Designing an antibody against a HigB toxin

The binder, an antibody Fv, covers a surface of strands and flanking helices on a type II toxin-antitoxin system HigB family toxin from the FCB group. All structures and binding effects here come from computation, not measurement.

Target sequence: MRVISRKPLNEFARLYPDSQPGLSAWWKIMKAKSYERPSALKRDFPSASFIGGETTVFNIGGNKYRLVANIVYTMRTVFVEGVYTHIEYDRLTRAGLLGS

Starting antibody: VH: EVQLVESGGGLVQPGGSLRLSCAASGFTFLNIRFHWVRQAPGKGLEWVASILEYFGTTSYADSVKGRFTISADTSKNTAYLQMNSLRAEDTAVYYCARNPRGFGSGPGGTSTLLEYWGQGTLVTVSS VL: DIQMTQSPSSLSASVGDRVTITCRASQSIDDELAWYQQKPGKAPKLLIYSADFLYSGVPSRFSGSRSGTDFTLTISSLQPEDFATYYCQQAYSDVGTFGQGTKVEIK

Predicted complex (target, then binder):
């Protein structure tokens, strides 16, 4: 997949260094694979959540971190919305700021 | 419909201060960045500052650091630009702009992609 | 400090012509380049994001491409409404940087 971009991952890892191994693993898989549909993605990321629209949420470092992305399968492109702690993710969810 | 409306522009003397406002309406989502972009008469676009509305994270161009402060009031869906120690080179039309959803616009993102723009407000710094 | 060098600074073309505008980044910005259209007295409008993605409602005659740090905006068949100034912008850093602009005049 084309990933736009690695920068949110690098900035988050600077703030939360224990996220680096999980974010690096996610990046390597996404750059190496080409997913045509959500079911193909789910095979490599079984804990991924598909929430409204094209938004996909990945668990990073177990349940510590969430990577939120918008995936356009027809263009083989992943847009990184951001990386969050689970606390930040919960706040955004309660505020209606994630998904559709 | 999404709208951004700038206000607070005017004539000010060098060394003076001015506060710009950007009122946002028609958005169905709240946690994206406000940006200020300026354009001097007959010149190109210059990015000035941004704030991540919900978390308060800010960034500034070097040309305005220490003189300008961006802030937001999430209850009013409004951003502000406090401009102090104004100089003649700060004369410009000031645009408010916002990021699209899903382009590093959330916490931990740093994107400066600008989807929505206001009409601009003119600031003139002259003796 | 990422600099964006845009060329040409202006051009004149006829309706139906193919127009090409280029932008070079001083360092890698991956695909995080946008193109904007600005008409006199108006705010800019987003045309292309992420180097080659067409923004919603933008006519298909507009396209973007990337080769390394070189980026191109192409208008395949220039229309009268395309008279405007075009800006590239790197969206890679937390401090946005615009090219100096290209004024497109229709003969």
């Amino acid at each position: 997949m084309r990933v736009i971009s690695r920068k949110p991952l690098n900035e988050f890892a600077r703030l939360y260094p224990d996220s680096q191994p999980g974010l690096s693993a996610w990046w390597k898989i996404m750059k190496a694979k080409s997913y045509e549909r959500p079911s193909a993605l789910k095979r490599d990321f079984p804990s991924a959540s598909f929430i409204g629209g094209e938004t996909t949420v990945f668990n990073i470092g177990g349940n510590k971190y969430r990577l939120v992305a918008n995936i356009v399968y027809t263009m083989r492109t992943v847009f990184v919305e951001g990386v969050y702690t689970h606390i930040e993710y919960d706040r955004l969810t309660r505020a209606g700021l994630l998904g559709s | 419909e999404v709208q951004l409306v700038e206000s607070g522009g005017g004539l000010v003397q060098p060394g003076g201060s001015l506060r710009l406002s950007c009122a946002a309406s028609g958005f169905t989502f709240l946690n994206i960045r406000f940006h200020w972009v300026r354009q001097a008469p007959g010149k190109g676009l210059e990015w000035v500052a941004s704030i991540l509305e919900y978390f308060g994270t800010t960034s500034y161009a070097d040309s305005v650091k220490g003189r300008f402060t961006i802030s937001a009031d999430t209850s009013k869906n409004t951003a502000y630009l406090q401009m102090n120690s104004l100089r003649a080179e700060d004369t410009a039309v000031y645009y408010c702009a916002r990021n699209p959803r899903g382009f590093g616009s959330g916490p931990g993102g740093t994107s400066t992609l600008l989807e929505y723009w206001g009409q601009g407000t003119l600031v003139t710094v002259s003796s | 400090d990422i600099q964006m060098t845009q060329s040409p600074s202006s051009l004149s073309a006829s309706v139906g012509d193919r127009v090409t505008i280029t932008c070079r980044a001083s360092q890698s910005i991956d695909d995080e380049l946008a193109w904007y259209q600005q008409k006199p007295g108006k705010a800019p409008k987003l045309l292309i994001y992420s180097a080659d993605f067409l923004y919603s409602g933008v006519p298909s005659r507009f396209s973007g491409s990337r080769s390394g740090t070189d980026f191109t905006l192409t208008i395949s068949s220039l229309q009268p409404e395309d008279f405007a100034t075009y800006y590239c912008q790197q969206a890679y850093s937390d401090v946005g940087t615009f090219g100096q602009g290209t004024k497109v005049e229709i003969k």

Numbering is sequential along each chain. Antibody residues are marked heavy-chain or light-chain; all others are the target's. Each variant is built on and compared with the reference, the best design so far.

What happens when heavy-chain Gly104 goes to Tyr, heavy-chain Pro107 to Ile and light-chain Asp31 to Glu?

Prediction: binding is essentially unchanged. In CDR-H3, the tyrosine trades a backbone hydrogen bond with Val80 for contacts with Ser5 and Pro8, while the isoleucine meets Glu88 instead of Tyr84. The glutamate preserves the salt bridge to Arg2. The starting design remains the reference.

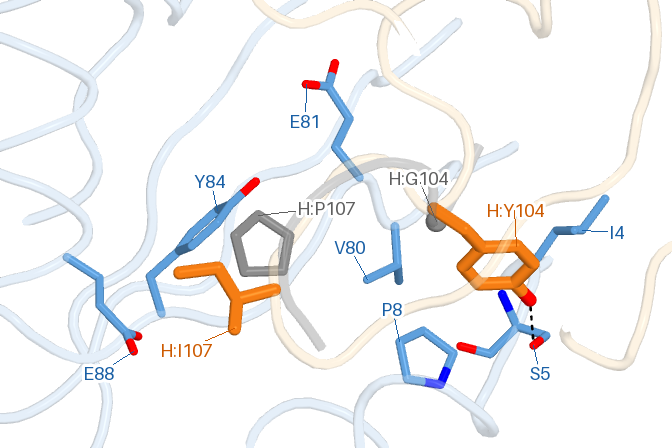
Heavy-chain Gly104 to Tyr and Pro107 to Ile near Ser5, Pro8 and Glu88, with old side chains gray, new ones orange and target residues blue. Dashes in these pictures mark polar contacts in a single prediction; the text goes by what most predictions agree on, which may be fewer bonds.

What about heavy-chain Phe103 to Pro, Gly104 to Asn and Pro107 to Arg?

Prediction: the variant ranks lower and cannot be placed reliably. The original residues touch Phe79, Val80 and Tyr84, and moving a proline may reshape their loop.

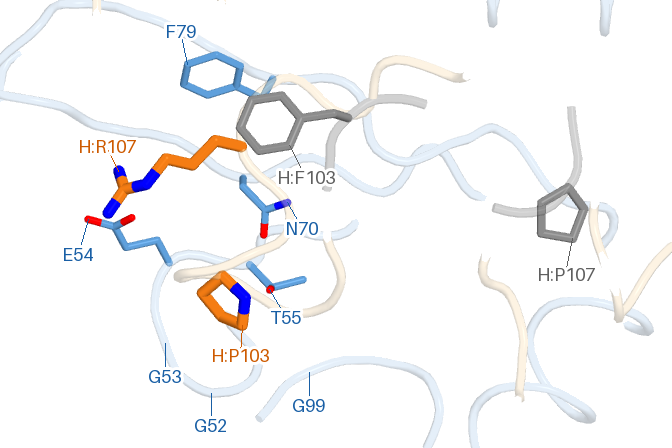
Heavy-chain Phe103 to Pro and Pro107 to Arg, overlaid on the reference pose near Asn70 and Phe79.

How do heavy-chain Leu30 to Lys and Tyr54 to Phe fare?

Prediction: the pair strengthens binding. The lysine still rests on Leu97. In CDR-H2, the phenylalanine keeps Leu92 and Leu97, adds Arg91 and Ala95, and forms a backbone hydrogen bond with Arg91. Shedding the hydroxyl plausibly suits this greasy patch, though neither swap is tested alone. Both enter the reference.

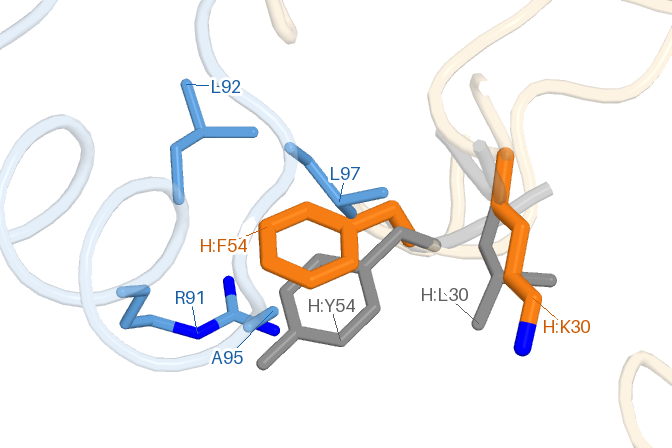
Heavy-chain Leu30 to Lys and Tyr54 to Phe beside Arg91, Leu92, Ala95 and Leu97.

What follows from heavy-chain Thr110 to Leu with light-chain Glu32 to Asp and Asp52 to Leu?

Prediction: this is expected to be a much weaker binder. Leucine cannot make the threonine's side-chain hydrogen bonds to Lys7 and Glu11. In the light chain, the shorter acid keeps Ser5 but loses Lys7, and the Arg2 salt bridge disappears.

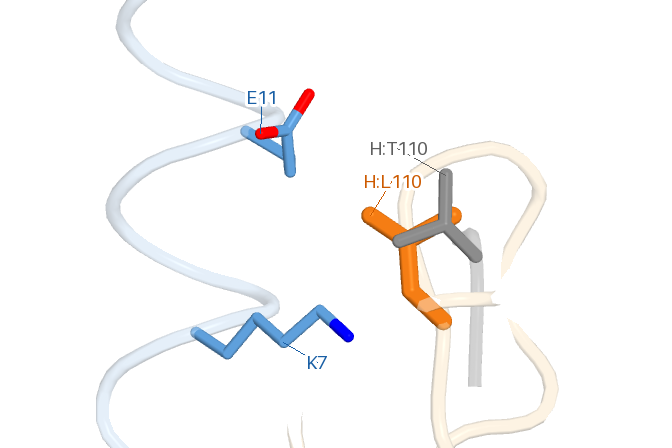
Heavy-chain Thr110 to Leu beside Lys7 and Glu11.

How does heavy-chain Arg101 to Leu do alongside light-chain Glu32 to Gly?

Prediction: it scores below the reference. The arginine pairs with Glu81 and touches Asn70 and Ser100; the glutamate engages Ser5 and Lys7. Neither replacement holds a contact, and gains nearby apparently fail to compensate.

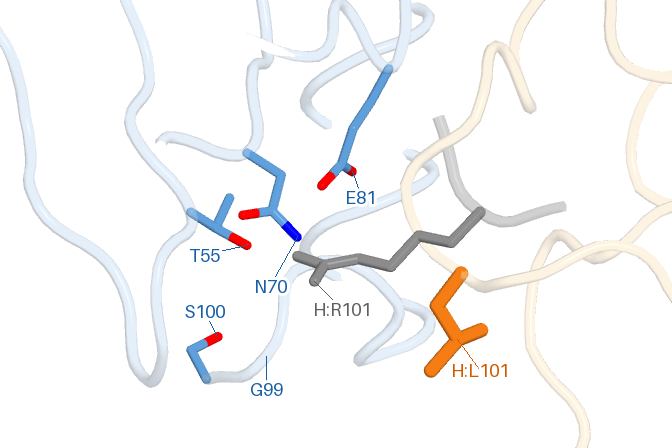
Heavy-chain Arg101 to Leu near Asn70, Glu81 and Ser100.

What if heavy-chain Phe54 goes to Glu, Thr110 to Asp and Ser111 to Glu?

Prediction: binding is greatly reduced, with no dependable pose. In the old arrangement, one acid would face the leucine patch and another Glu11, both plausibly unfavorable.

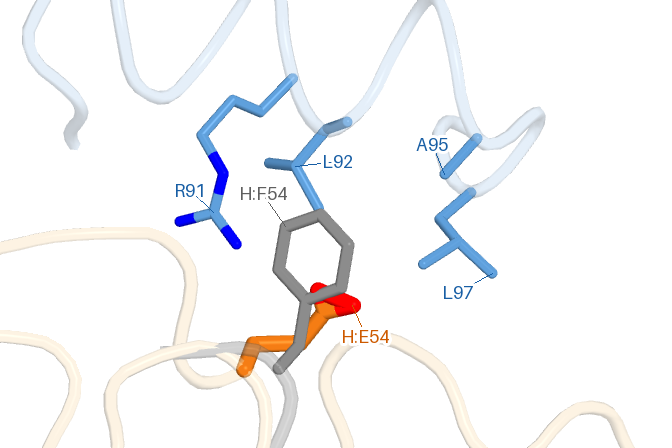
Heavy-chain Phe54 to Glu, overlaid on the reference pose by Arg91, Leu92 and Leu97.

Where do heavy-chain Ser105 to Tyr and light-chain Glu32 to Tyr and Ser93 to Gln lead?

Prediction: the variant ranks far lower. The tyrosines still hydrogen-bond to Glu81 and Ser5, and the glutamine only grazes Lys7. However, the antibody shifts, losing contacts with Ile4 and Leu92, perhaps to accommodate the added bulk.

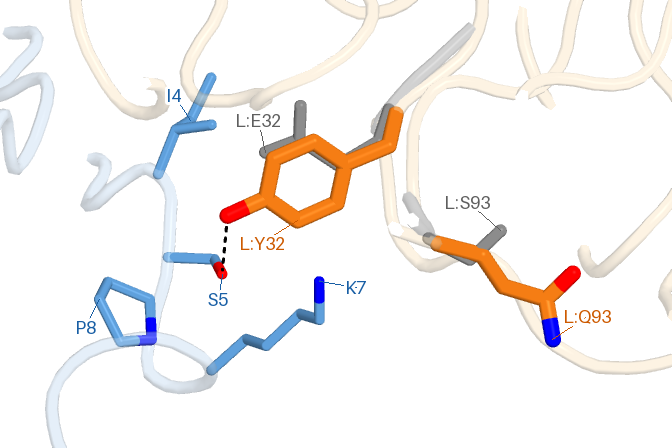
Light-chain Glu32 to Tyr and Ser93 to Gln near Ser5 and Lys7, with the old binder overlaid on the new pose.

And with light-chain Glu32 and Ser93 both swapped to Tyr?

Prediction: it scores far below the reference, and its placement is uncertain. Rings beside Lys7 may fit poorly, and they remove an acid that complements its charge.

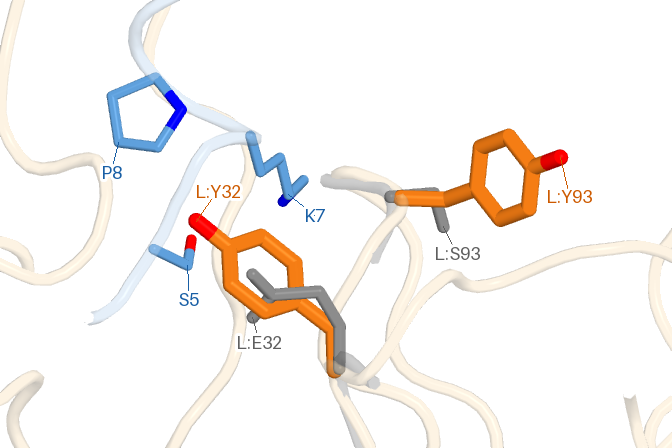
Light-chain Glu32 to Tyr and Ser93 to Tyr, overlaid on the reference pose near Ser5, Lys7 and Pro8.

What comes of heavy-chain Gly102 to Ile, Pro107 to Val and Thr110 to Ser?

Prediction: binding stays about level. The isoleucine reaches Asn70 and the valine adds Tyr84, while the serine keeps a hydrogen bond to Lys7 but loses Glu11. Gains and losses seem to cancel, and the reference stands.

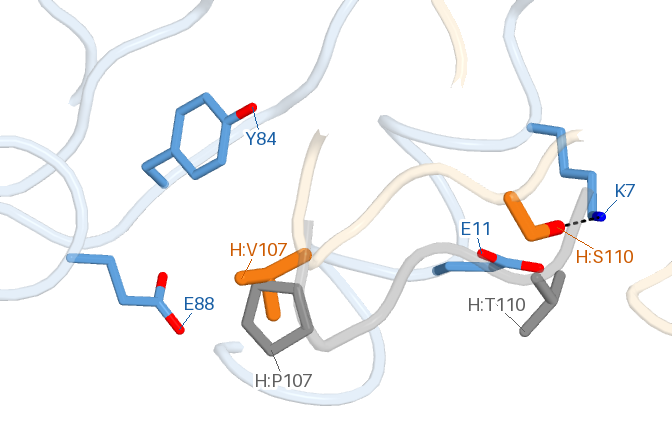
Heavy-chain Pro107 to Val and Thr110 to Ser near Lys7, Glu11, Tyr84 and Glu88.

How does heavy-chain Phe103 to Asn combine with light-chain Glu32 to Tyr?

Prediction: the combination sharply weakens binding and yields no trustworthy pose. Polar asparagine replaces a ring lying against Ile4. Every variant with this light-chain tyrosine ranks far lower, casting suspicion on it, though it never appears alone.

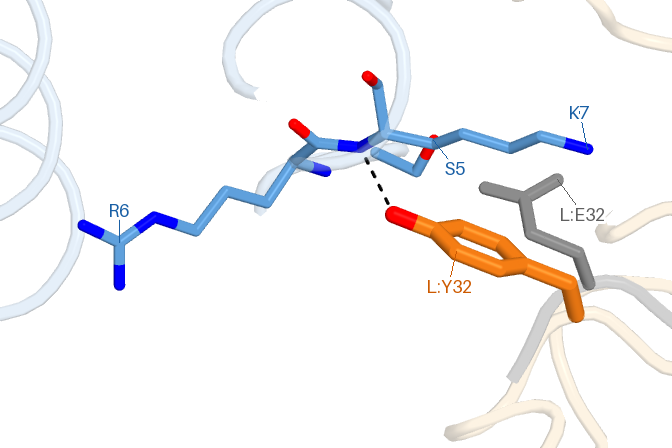
Light-chain Glu32 to Tyr near Ser5, Arg6 and Lys7.

What about heavy-chain Phe29 to Trp and Phe54 to Leu, plus light-chain Tyr92 to Phe?

Prediction: this is expected to be a weaker binder. The tryptophan makes no lasting contact, and the light-chain backbone still bonds to Lys7. The leucine retains only Leu92, suggesting that this patch needs a ring's breadth as well as its hydrophobicity.

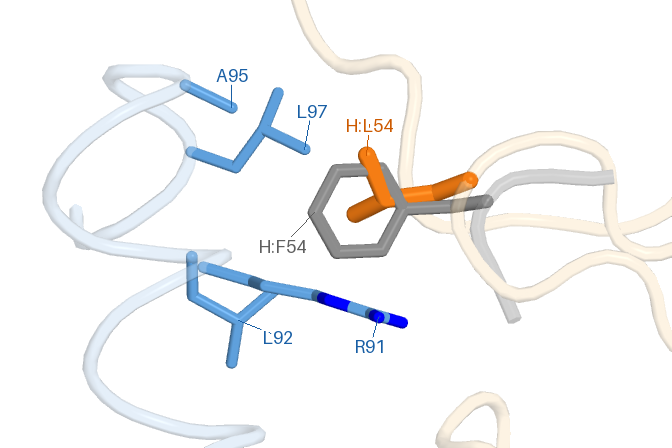
Heavy-chain Phe54 to Leu beside Arg91, Leu92, Ala95 and Leu97.

What happens when heavy-chain Phe54 and light-chain Phe53 each become Tyr?

Prediction: binding is strongly reduced. The heavy-chain ring keeps only Leu97. The light-chain ring, in CDR-L2, retains Arg2 and Met75 but loses Ile4, Thr77 and Phe79. Hydroxyls are probably costly to bury on these largely nonpolar surfaces.

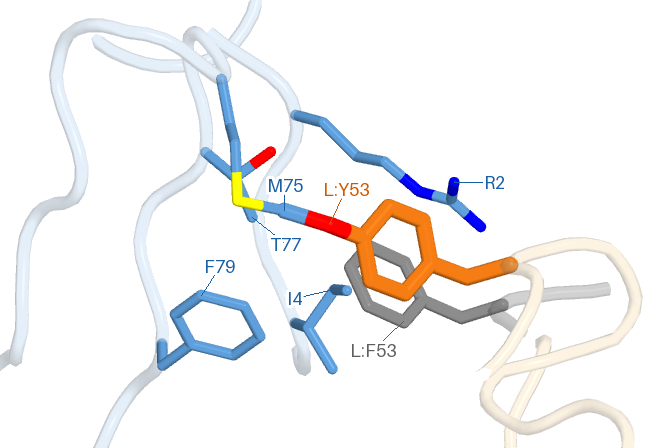
Light-chain Phe53 to Tyr near Arg2, Ile4, Met75, Thr77 and Phe79.

How do light-chain Tyr55 to Lys and Ala91 to Thr perform?

Prediction: the variant ranks higher and becomes the reference. Neither tyrosine nor lysine steadily touches the target, and the threonine keeps the alanine's backbone bond to Lys7. Heavy-chain Phe103 regains Phe79, but the contacts offer no clear explanation.

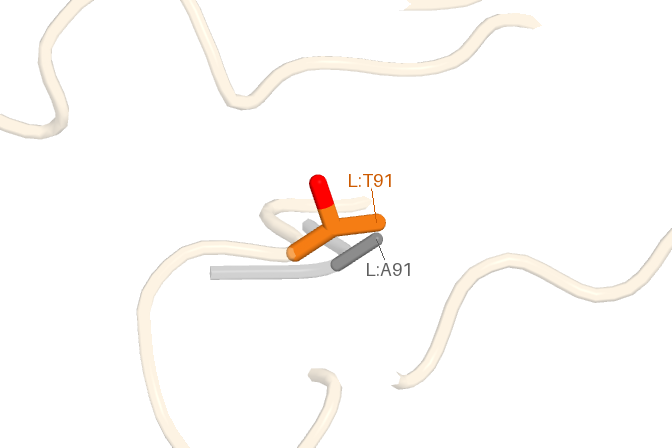
Light-chain Ala91 to Thr, with no target residue close enough to draw.

What results from heavy-chain Thr57 to Ile, Asn99 to Pro and Ser105 to Gly?

Prediction: binding is improved, and all three swaps carry forward. The first two positions make no stable target contact before or after. The glycine gives up the serine's hydrogen bond to Tyr84 and meets Glu81 backbone to backbone. Proline and glycine may help CDR-H3 take a suitable shape, though their effects cannot be separated.

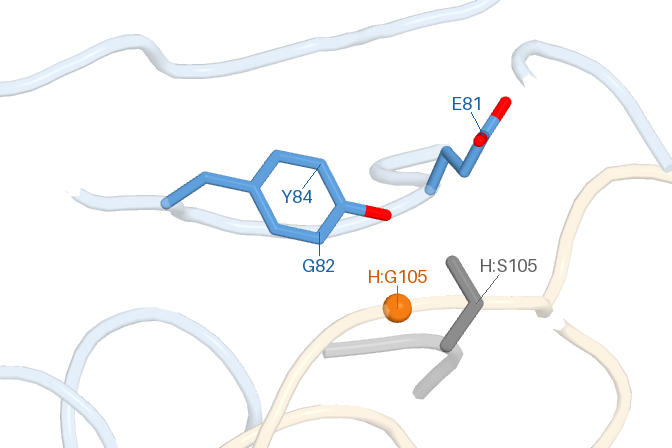
Heavy-chain Ser105 to Gly beside Glu81, Gly82 and Tyr84.

What if heavy-chain Gly104 goes to Tyr and light-chain Ser50 to Arg?

Prediction: the variant scores far below the reference. The tyrosine leans on Glu81. The arginine loses the serine's backbone bond to Arg2 and takes over Ile4 from neighboring light-chain rings. Since the tyrosine was tolerated earlier in different company, the arginine is the likelier cause.

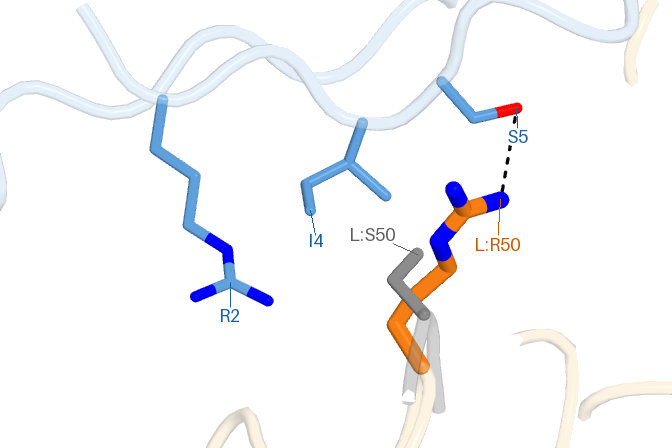
Light-chain Ser50 to Arg near Arg2, Ile4 and Ser5.

How about heavy-chain Phe55 to Tyr, Gly108 to Ser and Ser111 to Val?

Prediction: binding is much the same, so none is kept. The tyrosine loosens against Tyr84, Glu88 and Leu92, while the other two positions contribute little contact. Heavy-chain Thr110 recovers its hydrogen bond to Glu11, possibly offsetting the loss.

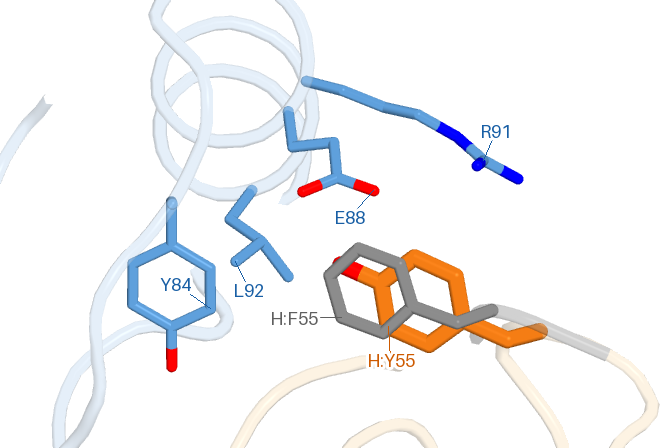
Heavy-chain Phe55 to Tyr near Tyr84, Glu88, Arg91 and Leu92.

What do heavy-chain Gly108 to Arg and light-chain Asp52 to Gln do?

Prediction: they weaken binding considerably. The arginine gains Phe12, Leu15, Tyr16 and a salt bridge to Glu88, but the glutamine abandons Arg2. The pose shifts, and contacts with Ile4 and Phe79 are lost. New contacts need not make up for disturbed ones.

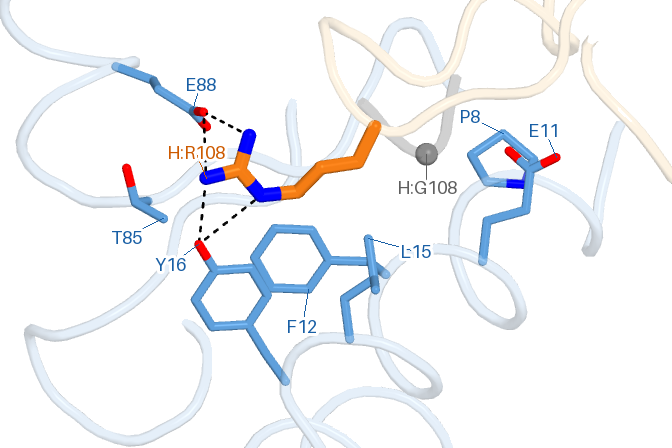
Heavy-chain Gly108 to Arg among Phe12, Leu15, Tyr16 and Glu88.

The best design carries heavy-chain Leu30 to Lys, Tyr54 to Phe, Thr57 to Ile, Asn99 to Pro and Ser105 to Gly, with light-chain Tyr55 to Lys and Ala91 to Thr. It is predicted to bind far more strongly than the start, with a confidently modelled interface.

Final antibody: VH: EVQLVESGGGLVQPGGSLRLSCAASGFTFKNIRFHWVRQAPGKGLEWVASILEFFGITSYADSVKGRFTISADTSKNTAYLQMNSLRAEDTAVYYCARPPRGFGGGPGGTSTLLEYWGQGTLVTVSS VL: DIQMTQSPSSLSASVGDRVTITCRASQSIDDELAWYQQKPGKAPKLLIYSADFLKSGVPSRFSGSRSGTDFTLTISSLQPEDFATYYCQQTYSDVGTFGQGTKVEIK

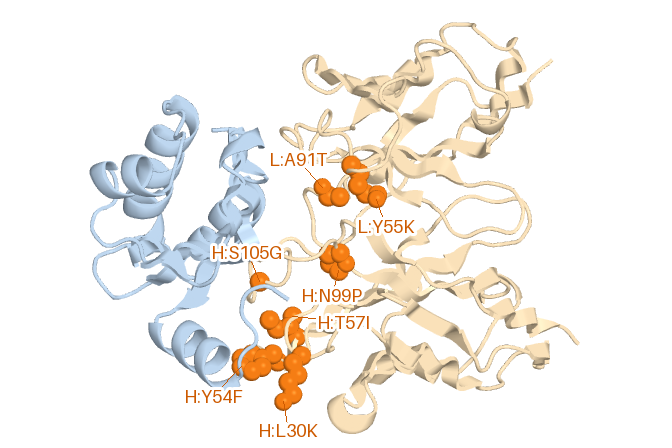
The final complex, target pale blue and binder pale orange, with side chains that differ from the start as orange spheres.

The predictions favor phenylalanine on two target patches: heavy-chain Phe54 against Arg91, Leu92 and Leu97, and light-chain Phe53 with heavy-chain Phe103 around Ile4 and Phe79. They also favor acids at light-chain Asp52, facing Arg2, and light-chain Glu32, facing Ser5 and Lys7. Small residues at light-chain Ser50 and heavy-chain Gly105 suit backbone bonds to Arg2 and Glu81.

Although every swap comes with others, the pattern argues against hydroxyls or acids in place of heavy-chain Phe54, a hydroxyl on light-chain Phe53, losing the Arg2 salt bridge, and bulky replacements for light-chain Glu32 or Ser50.